# Mutating an antibody Fv against FliT

The target, flagellar protein FliT from an unclassified Rhodanobacter: MSDSAYAGLQRALDITLQMLAASADGQWQQVAELEAERQPCIRQHGDDQRSRELLTTLHQHNEHLLKRADVAREALERELSQHKYNHRALNVYIASSG

The starting antibody Fv: VH: EVQLQQSGGELAKPGASVKMSCKSSGYFSNVLFLHWAKQAAGAGLEWIGYISLLDGHTAYNAAFKGKATLAADKSSSTAYMAAAALTSEDSAVYYCARGPYTGGSYWGQGTTLTVSS VL: DVLMTQAPLTLPVSLGDQASISCRSSQALLESNGVTYLEWYLQKPGQSPALLIYKVSKRASGVPDRFSGSGSGTDFTLKISRVEAEDLGVYYCFQQFDGRYTFGGGTKLEIK

The Fv began on a helical surface, its heavy chain near FliT's Tyr6, Gln10 and Gln18 and its light chain near Arg11 and Glu37. Antibody residues carry H: or L: and are numbered sequentially along each chain; unprefixed residues are FliT's. All structures and binding changes were computed, and none was confirmed by measurement. Each mutant was built on and compared with the baseline, the best design so far.

## L:N33D/L:K55Y

In CDR-L1, L:Asn33 hydrogen-bonded to the Glu37 backbone and lay against Pro40 and Cys41. In CDR-L2, L:Lys55 formed a salt bridge with Glu37.

Checked in silico, the pair looked like a large downgrade, with no reliable pose. Removing a positive charge and adding a negative one beside Glu37 probably clashed with its chemistry.

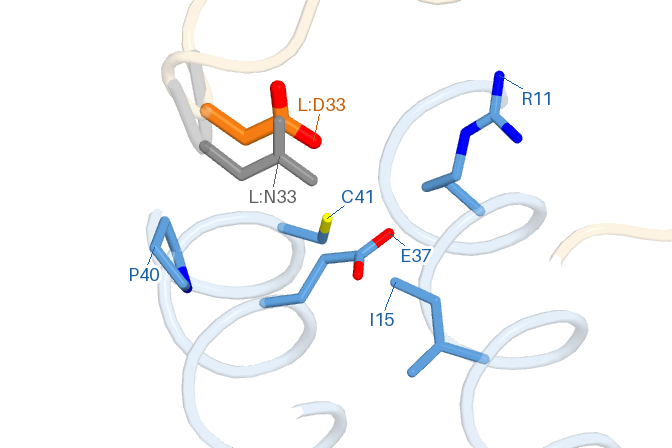
L:N33D near Glu37, Pro40 and Cys41, with the old side chain gray, the new one orange and target residues blue. Dashes in these pictures mark polar contacts in a single prediction; the description keeps to bonds found in a majority of the models.

## H:L54Q/L:Y37D

H:Leu54 in CDR-H2 touched Thr57, while L:Tyr37 leaned on Arg11 and hydrogen-bonded to Glu37.

The mutant showed sharply reduced predicted binding and could not be placed with confidence. Both mutations gave up nonpolar surface, and aspartate may have repelled Glu37.

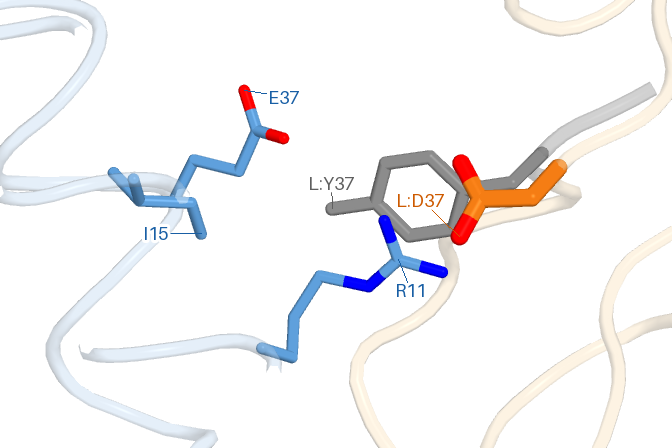
L:Y37D near Arg11, Ile15 and Glu37.

## H:F28L/H:L32E/L:Y37T

In CDR-H1, H:Phe28 rested on Leu20 and H:Leu32 had no steady partner. L:Tyr37 spanned Arg11 and Glu37.

Predicted affinity fell far below the baseline, and the pose was uncertain. Threonine was perhaps too short to replace the tyrosine, though the other mutations may have contributed.

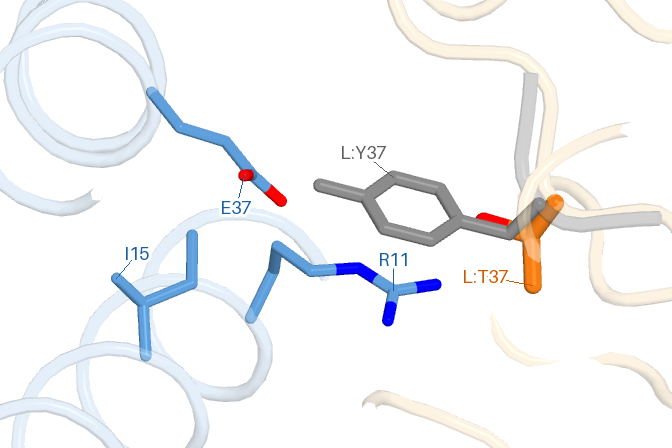
L:Y37T near Arg11, Ile15 and Glu37.

## H:F28D/L:F97L

H:Phe28 lay against Leu20; L:Phe97 in CDR-L3 made no lasting contact with FliT.

In silico, this looked like an upgrade, and it became the baseline. H:Asp28 only grazed Leu17 and His61, L:Leu97 stayed clear of the target, and L:Asp98 lost its hydrogen bond to Ser4. These contacts do not explain the gain.

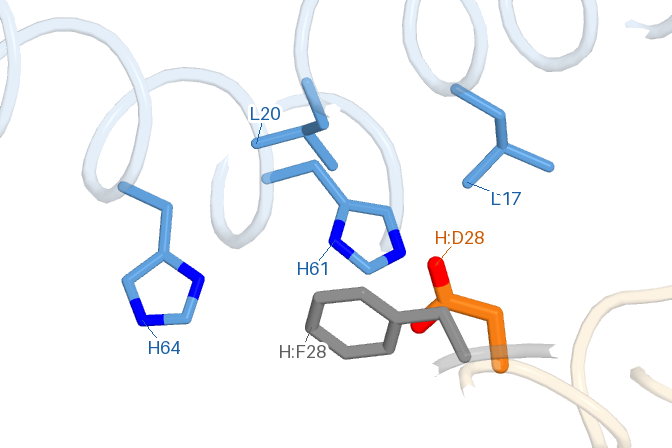
H:F28D near Leu17, Leu20, His61 and His64.

## H:H57G/L:S32D/L:Q96M

H:His57 sat against Tyr6 and hydrogen-bonded to Arg50. L:Ser32 brushed Pro40, and L:Gln96 hydrogen-bonded to Arg11.

The mutant showed much weaker predicted binding, without a dependable pose. Glycine and methionine could not supply the same side-chain hydrogen bonds, which may have loosened both chains' hold.

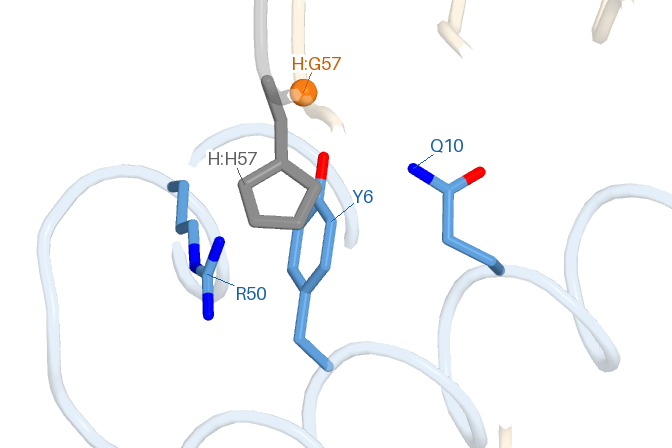
H:H57G near Tyr6, Gln10 and Arg50.

## H:Y27V/H:D55V/L:N33H

H:Tyr27 skimmed Leu20. H:Asp55 hydrogen-bonded to Tyr6 but lay near the like-charged Glu53, and L:Asn33 held the Glu37 backbone.

Computed affinity dropped steeply, and no convincing pose emerged. Valine could not hydrogen-bond to Tyr6, and histidine may have been too bulky beside Pro40 and Cys41.

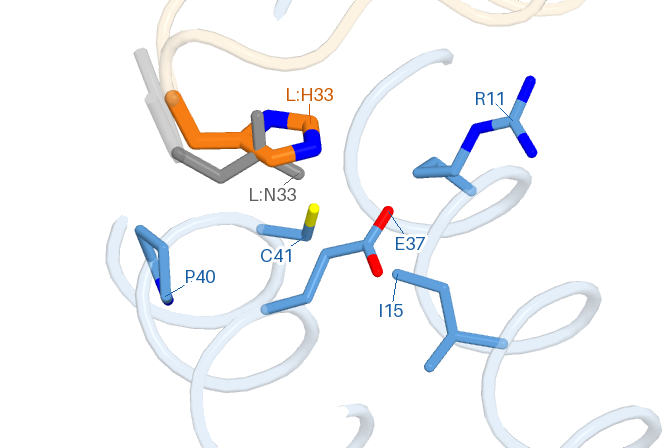
L:N33H near Glu37, Pro40 and Cys41.

## H:S29H/L:Q96R

H:Ser29 had no regular contact, whereas L:Gln96 hydrogen-bonded to Arg11.

The calculation suggested a downgrade, in a different pose. H:His29 found no partner. L:Arg96 gained a salt bridge to Asp14, a hydrogen bond to Gln18 and a backbone hydrogen bond with Arg11. Its charge also sat close to Arg11's, possibly outweighing those gains.

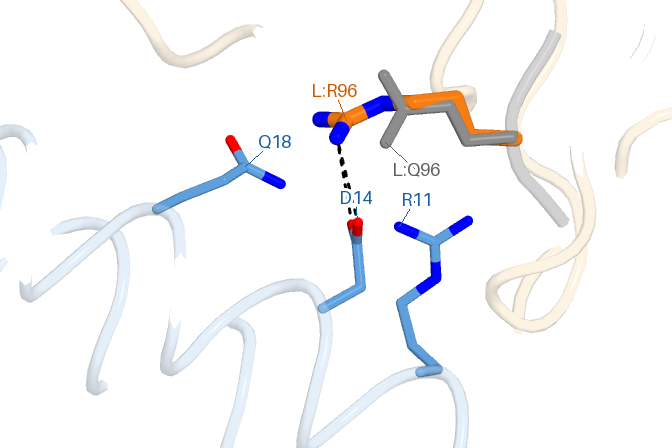
L:Q96R near Arg11, Asp14 and Gln18, with the old binder laid onto the new pose.

## H:Y101G/L:E31R/L:N33D

H:Tyr101 in CDR-H3 covered Leu17 and Gln18, L:Glu31 formed a salt bridge with Arg11, and L:Asn33 bonded to the Glu37 backbone.

The mutant showed far poorer predicted binding and no trustworthy pose. Plausible causes were the missing ring and like charges facing both Arg11 and Glu37.

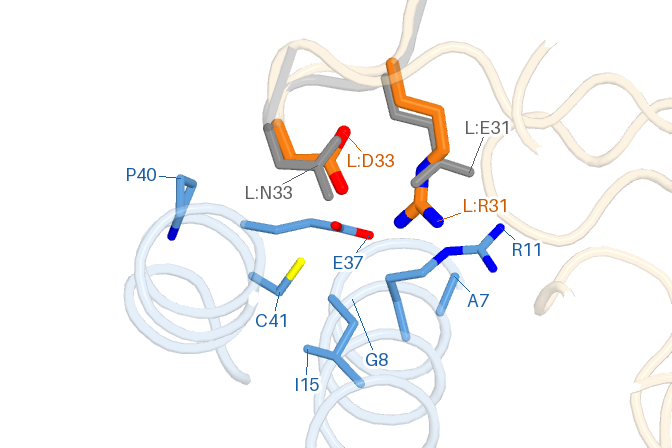
L:N33D and L:E31R near Arg11, Glu37, Pro40 and Cys41.

## H:H57D/L:D98G

H:His57 engaged Tyr6 and Arg50, while L:Asp98 just reached Ala7.

Modelled affinity sank well below the baseline, and the pose shifted. H:Asp57 kept Tyr6 but not Arg50, and L:Gly98 had no steady contact. H:Phe33 left Leu13, H:Tyr50 stopped packing against Gln10, and L:Tyr101 lost a hydrogen bond to Gln10. Losses with nothing to offset them may explain the drop.

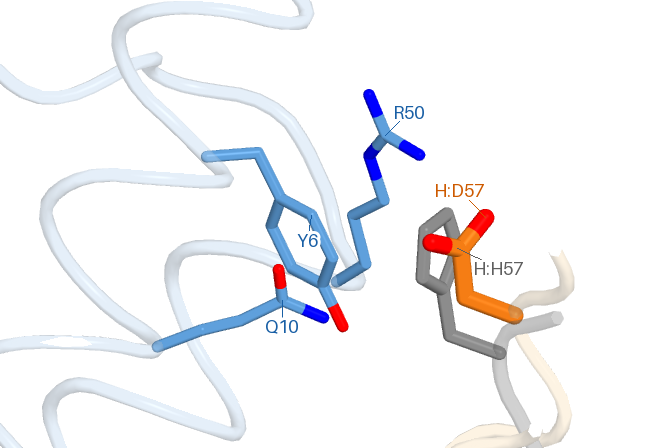
H:H57D near Tyr6, Gln10 and Arg50.

## H:Y50L/H:S52W/H:H57W

All three sat in CDR-H2: H:Tyr50 hydrogen-bonded to Gln10, H:Ser52 grazed Tyr6, and H:His57 touched Tyr6 and Arg50.

In silico, the trio looked like a major downgrade. H:Trp52 reached Leu13 and Thr57, and H:Trp57 met Tyr6 and Gln10, but H:Leu50 lost touch. Gln10's hydrogen bonds to H:Tyr50 and L:Tyr101 vanished, and added bulk apparently could not replace them.

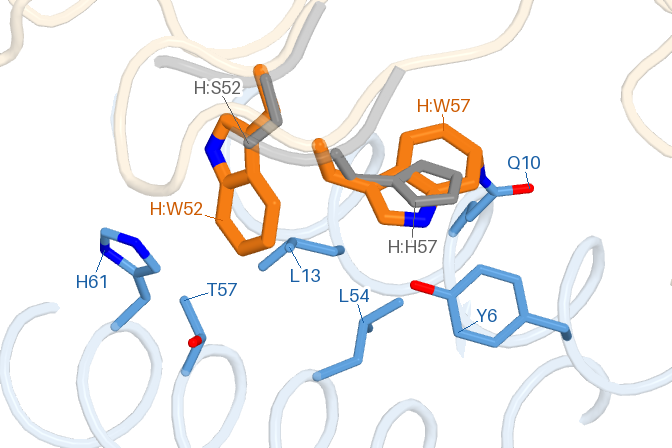
H:H57W and H:S52W near Tyr6, Gln10, Leu13 and Thr57.

## L:S32E/L:K55R

L:Ser32 lightly touched Pro40, and L:Lys55 paired with Glu37.

The mutant showed greatly reduced predicted binding. Yet L:Glu32 gained a hydrogen bond to Gln44, and L:Arg55 kept the salt bridge while packing against Glu37. The contacts leave this loss unexplained.

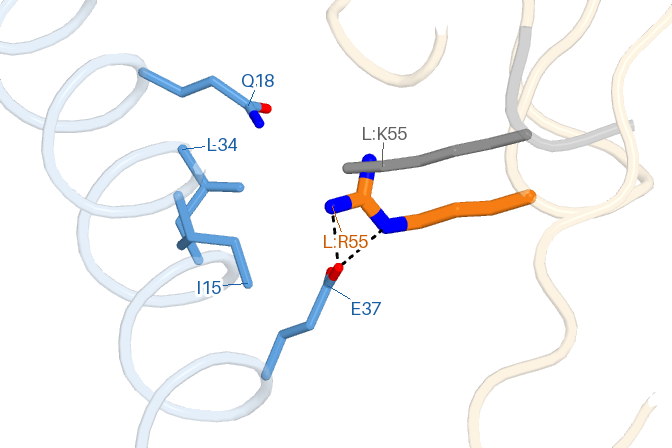
L:K55R near Ile15, Gln18, Leu34 and Glu37.

## H:D55N/H:H57D/H:T102Q

H:Asp55 bonded to Tyr6 near Glu53, H:His57 contacted Tyr6 and Arg50, and H:Thr102 by now only skimmed Gln18 and Ala21.

Predicted affinity rose, making this the baseline. In a shifted pose, H:Asn55 merely brushed Tyr6, H:Asp57 hydrogen-bonded to Tyr6 and Gln10, and H:Gln102 hydrogen-bonded to Asp25. H:Leu32 gained contact with Asp14, and H:Leu54 with Leu13.

The three peripheral contacts lost with H:H57D/L:D98G went here too, but the new ones may have compensated. Neutralizing H:Asp55 may also have eased repulsion from Glu53 and made an aspartate nearby more tolerable.

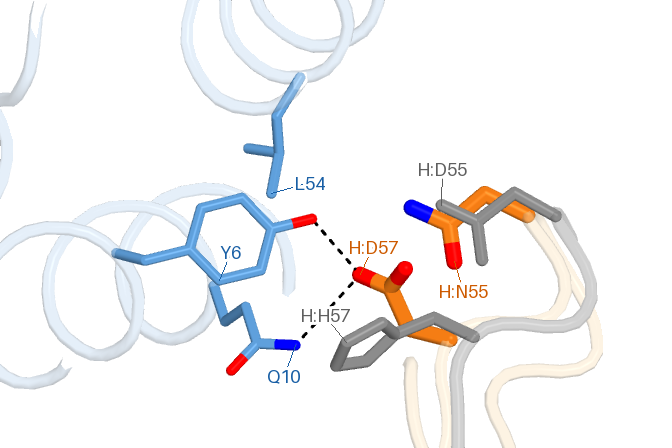
H:H57D and H:D55N near Tyr6, Gln10 and Leu54.

## H:P100M/L:G99V

H:Pro100 made slight contact with Gln18, as did L:Gly99 with Ala7.

Computationally, this looked like a downgrade. L:Val99 packed against Ala7, and hydrogen bonds appeared at Tyr6 and Arg11, but H:Met100 had no steady contact and H:Leu54 left Leu13. Replacing proline and glycine may have disturbed the loop shapes.

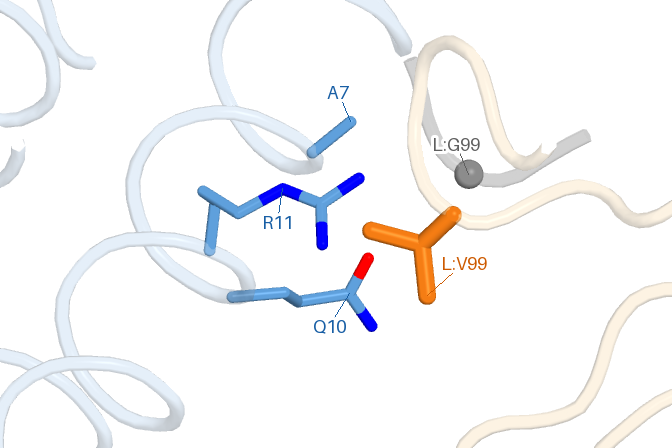
L:G99V near Ala7, Gln10 and Arg11.

## H:L32K/L:V35Y

H:Leu32 nestled among Gln10, Leu13, Asp14 and Leu17. L:Val35 lay against Glu37.

The mutant showed reduced predicted binding. L:Tyr35 still touched Glu37, and H:Asn55 gained a bond to Tyr6, but H:Lys32 retained only Leu17 and made no salt bridge with Asp14. Lysine probably filled this partly nonpolar patch less well.

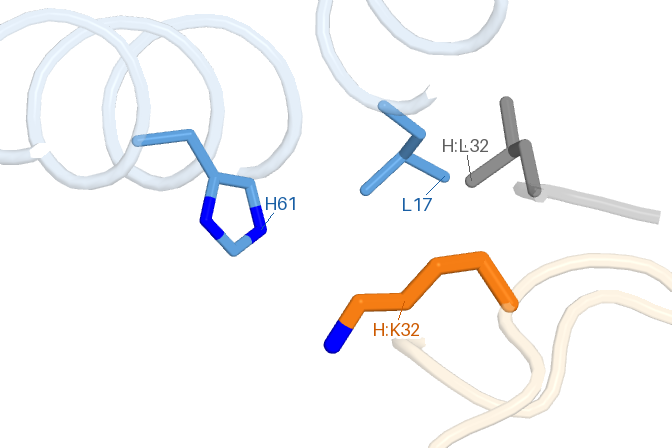
H:L32K near Leu17 and His61.

## H:S29H/L:D98G/L:G99V

H:Ser29 had no steady partner. L:Asp98 grazed Ser4 and Ala7, and L:Gly99 grazed Ala7.

Computed affinity decreased relative to the baseline. H:His29 remained idle, L:Gly98 brushed Arg11, and L:Val99 met Ala7. Despite gains at Tyr6, Arg11 and Leu17, H:Leu32 lost Asp14 and H:Leu54 lost Leu13, suggesting the heavy chain sat less snugly.

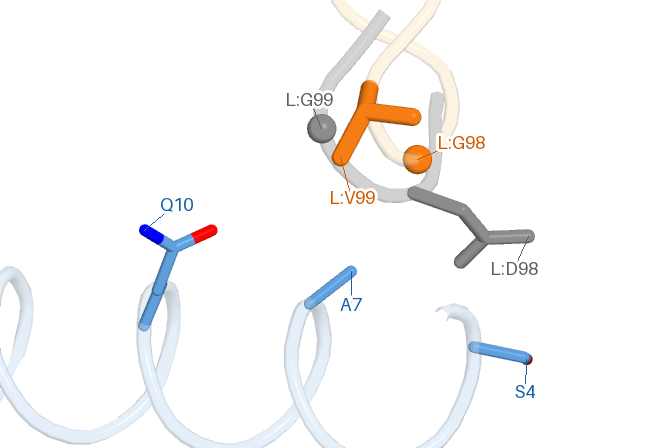
L:G99V and L:D98G near Ser4, Ala7 and Gln10.

## The best design

The best design carried H:F28D/H:D55N/H:H57D/H:T102Q/L:F97L: VH: EVQLQQSGGELAKPGASVKMSCKSSGYDSNVLFLHWAKQAAGAGLEWIGYISLLNGDTAYNAAFKGKATLAADKSSSTAYMAAAALTSEDSAVYYCARGPYQGGSYWGQGTTLTVSS VL: DVLMTQAPLTLPVSLGDQASISCRSSQALLESNGVTYLEWYLQKPGQSPALLIYKVSKRASGVPDRFSGSGSGTDFTLKISRVEAEDLGVYYCFQQLDGRYTFGGGTKLEIK

It was predicted to bind far better than the start, with moderate confidence in its interface.

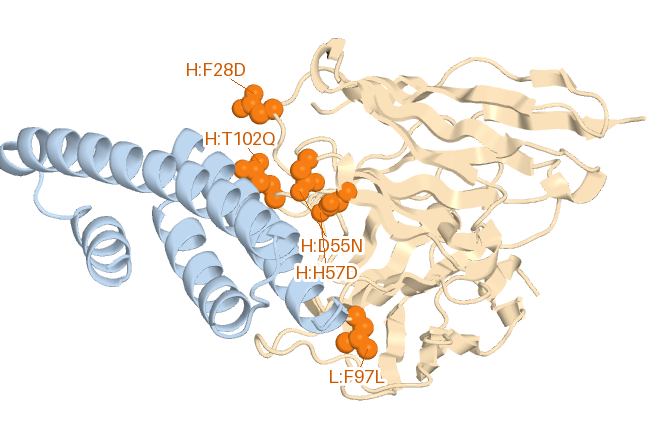
The final complex, with FliT pale blue, the Fv pale orange and side chains that differ from the start as orange spheres.

## What FliT wants from a binder

No mutation was tested alone, so these preferences are inferences. On the heavy chain, the predictions favor hydrogen-bonding partners for Tyr6 and Gln10: H:Tyr50, and H:Asp57 when accompanied by H:Asn55 and H:Gln102, which reaches Asp25. Nonpolar packing comes from H:Leu32 and H:Leu54 over Leu13 and Leu17, H:Phe33 on Gln10, and H:Tyr101 on Gln18 and Ala21.

On the light chain, they favor matching the two charges. Arg11 takes acidic L:Glu31, neutral polar L:Gln96 and the ring of L:Tyr37. Glu37 takes basic L:Lys55, small nonpolar L:Val35 and a backbone hydrogen bond from L:Asn33.

They disfavor mutants that put like charges beside Arg11 or Glu37, shrink the interface tyrosines, charge H:Leu32 or replace L:Gly99 with valine. Extra contacts alone did not ensure better predicted binding.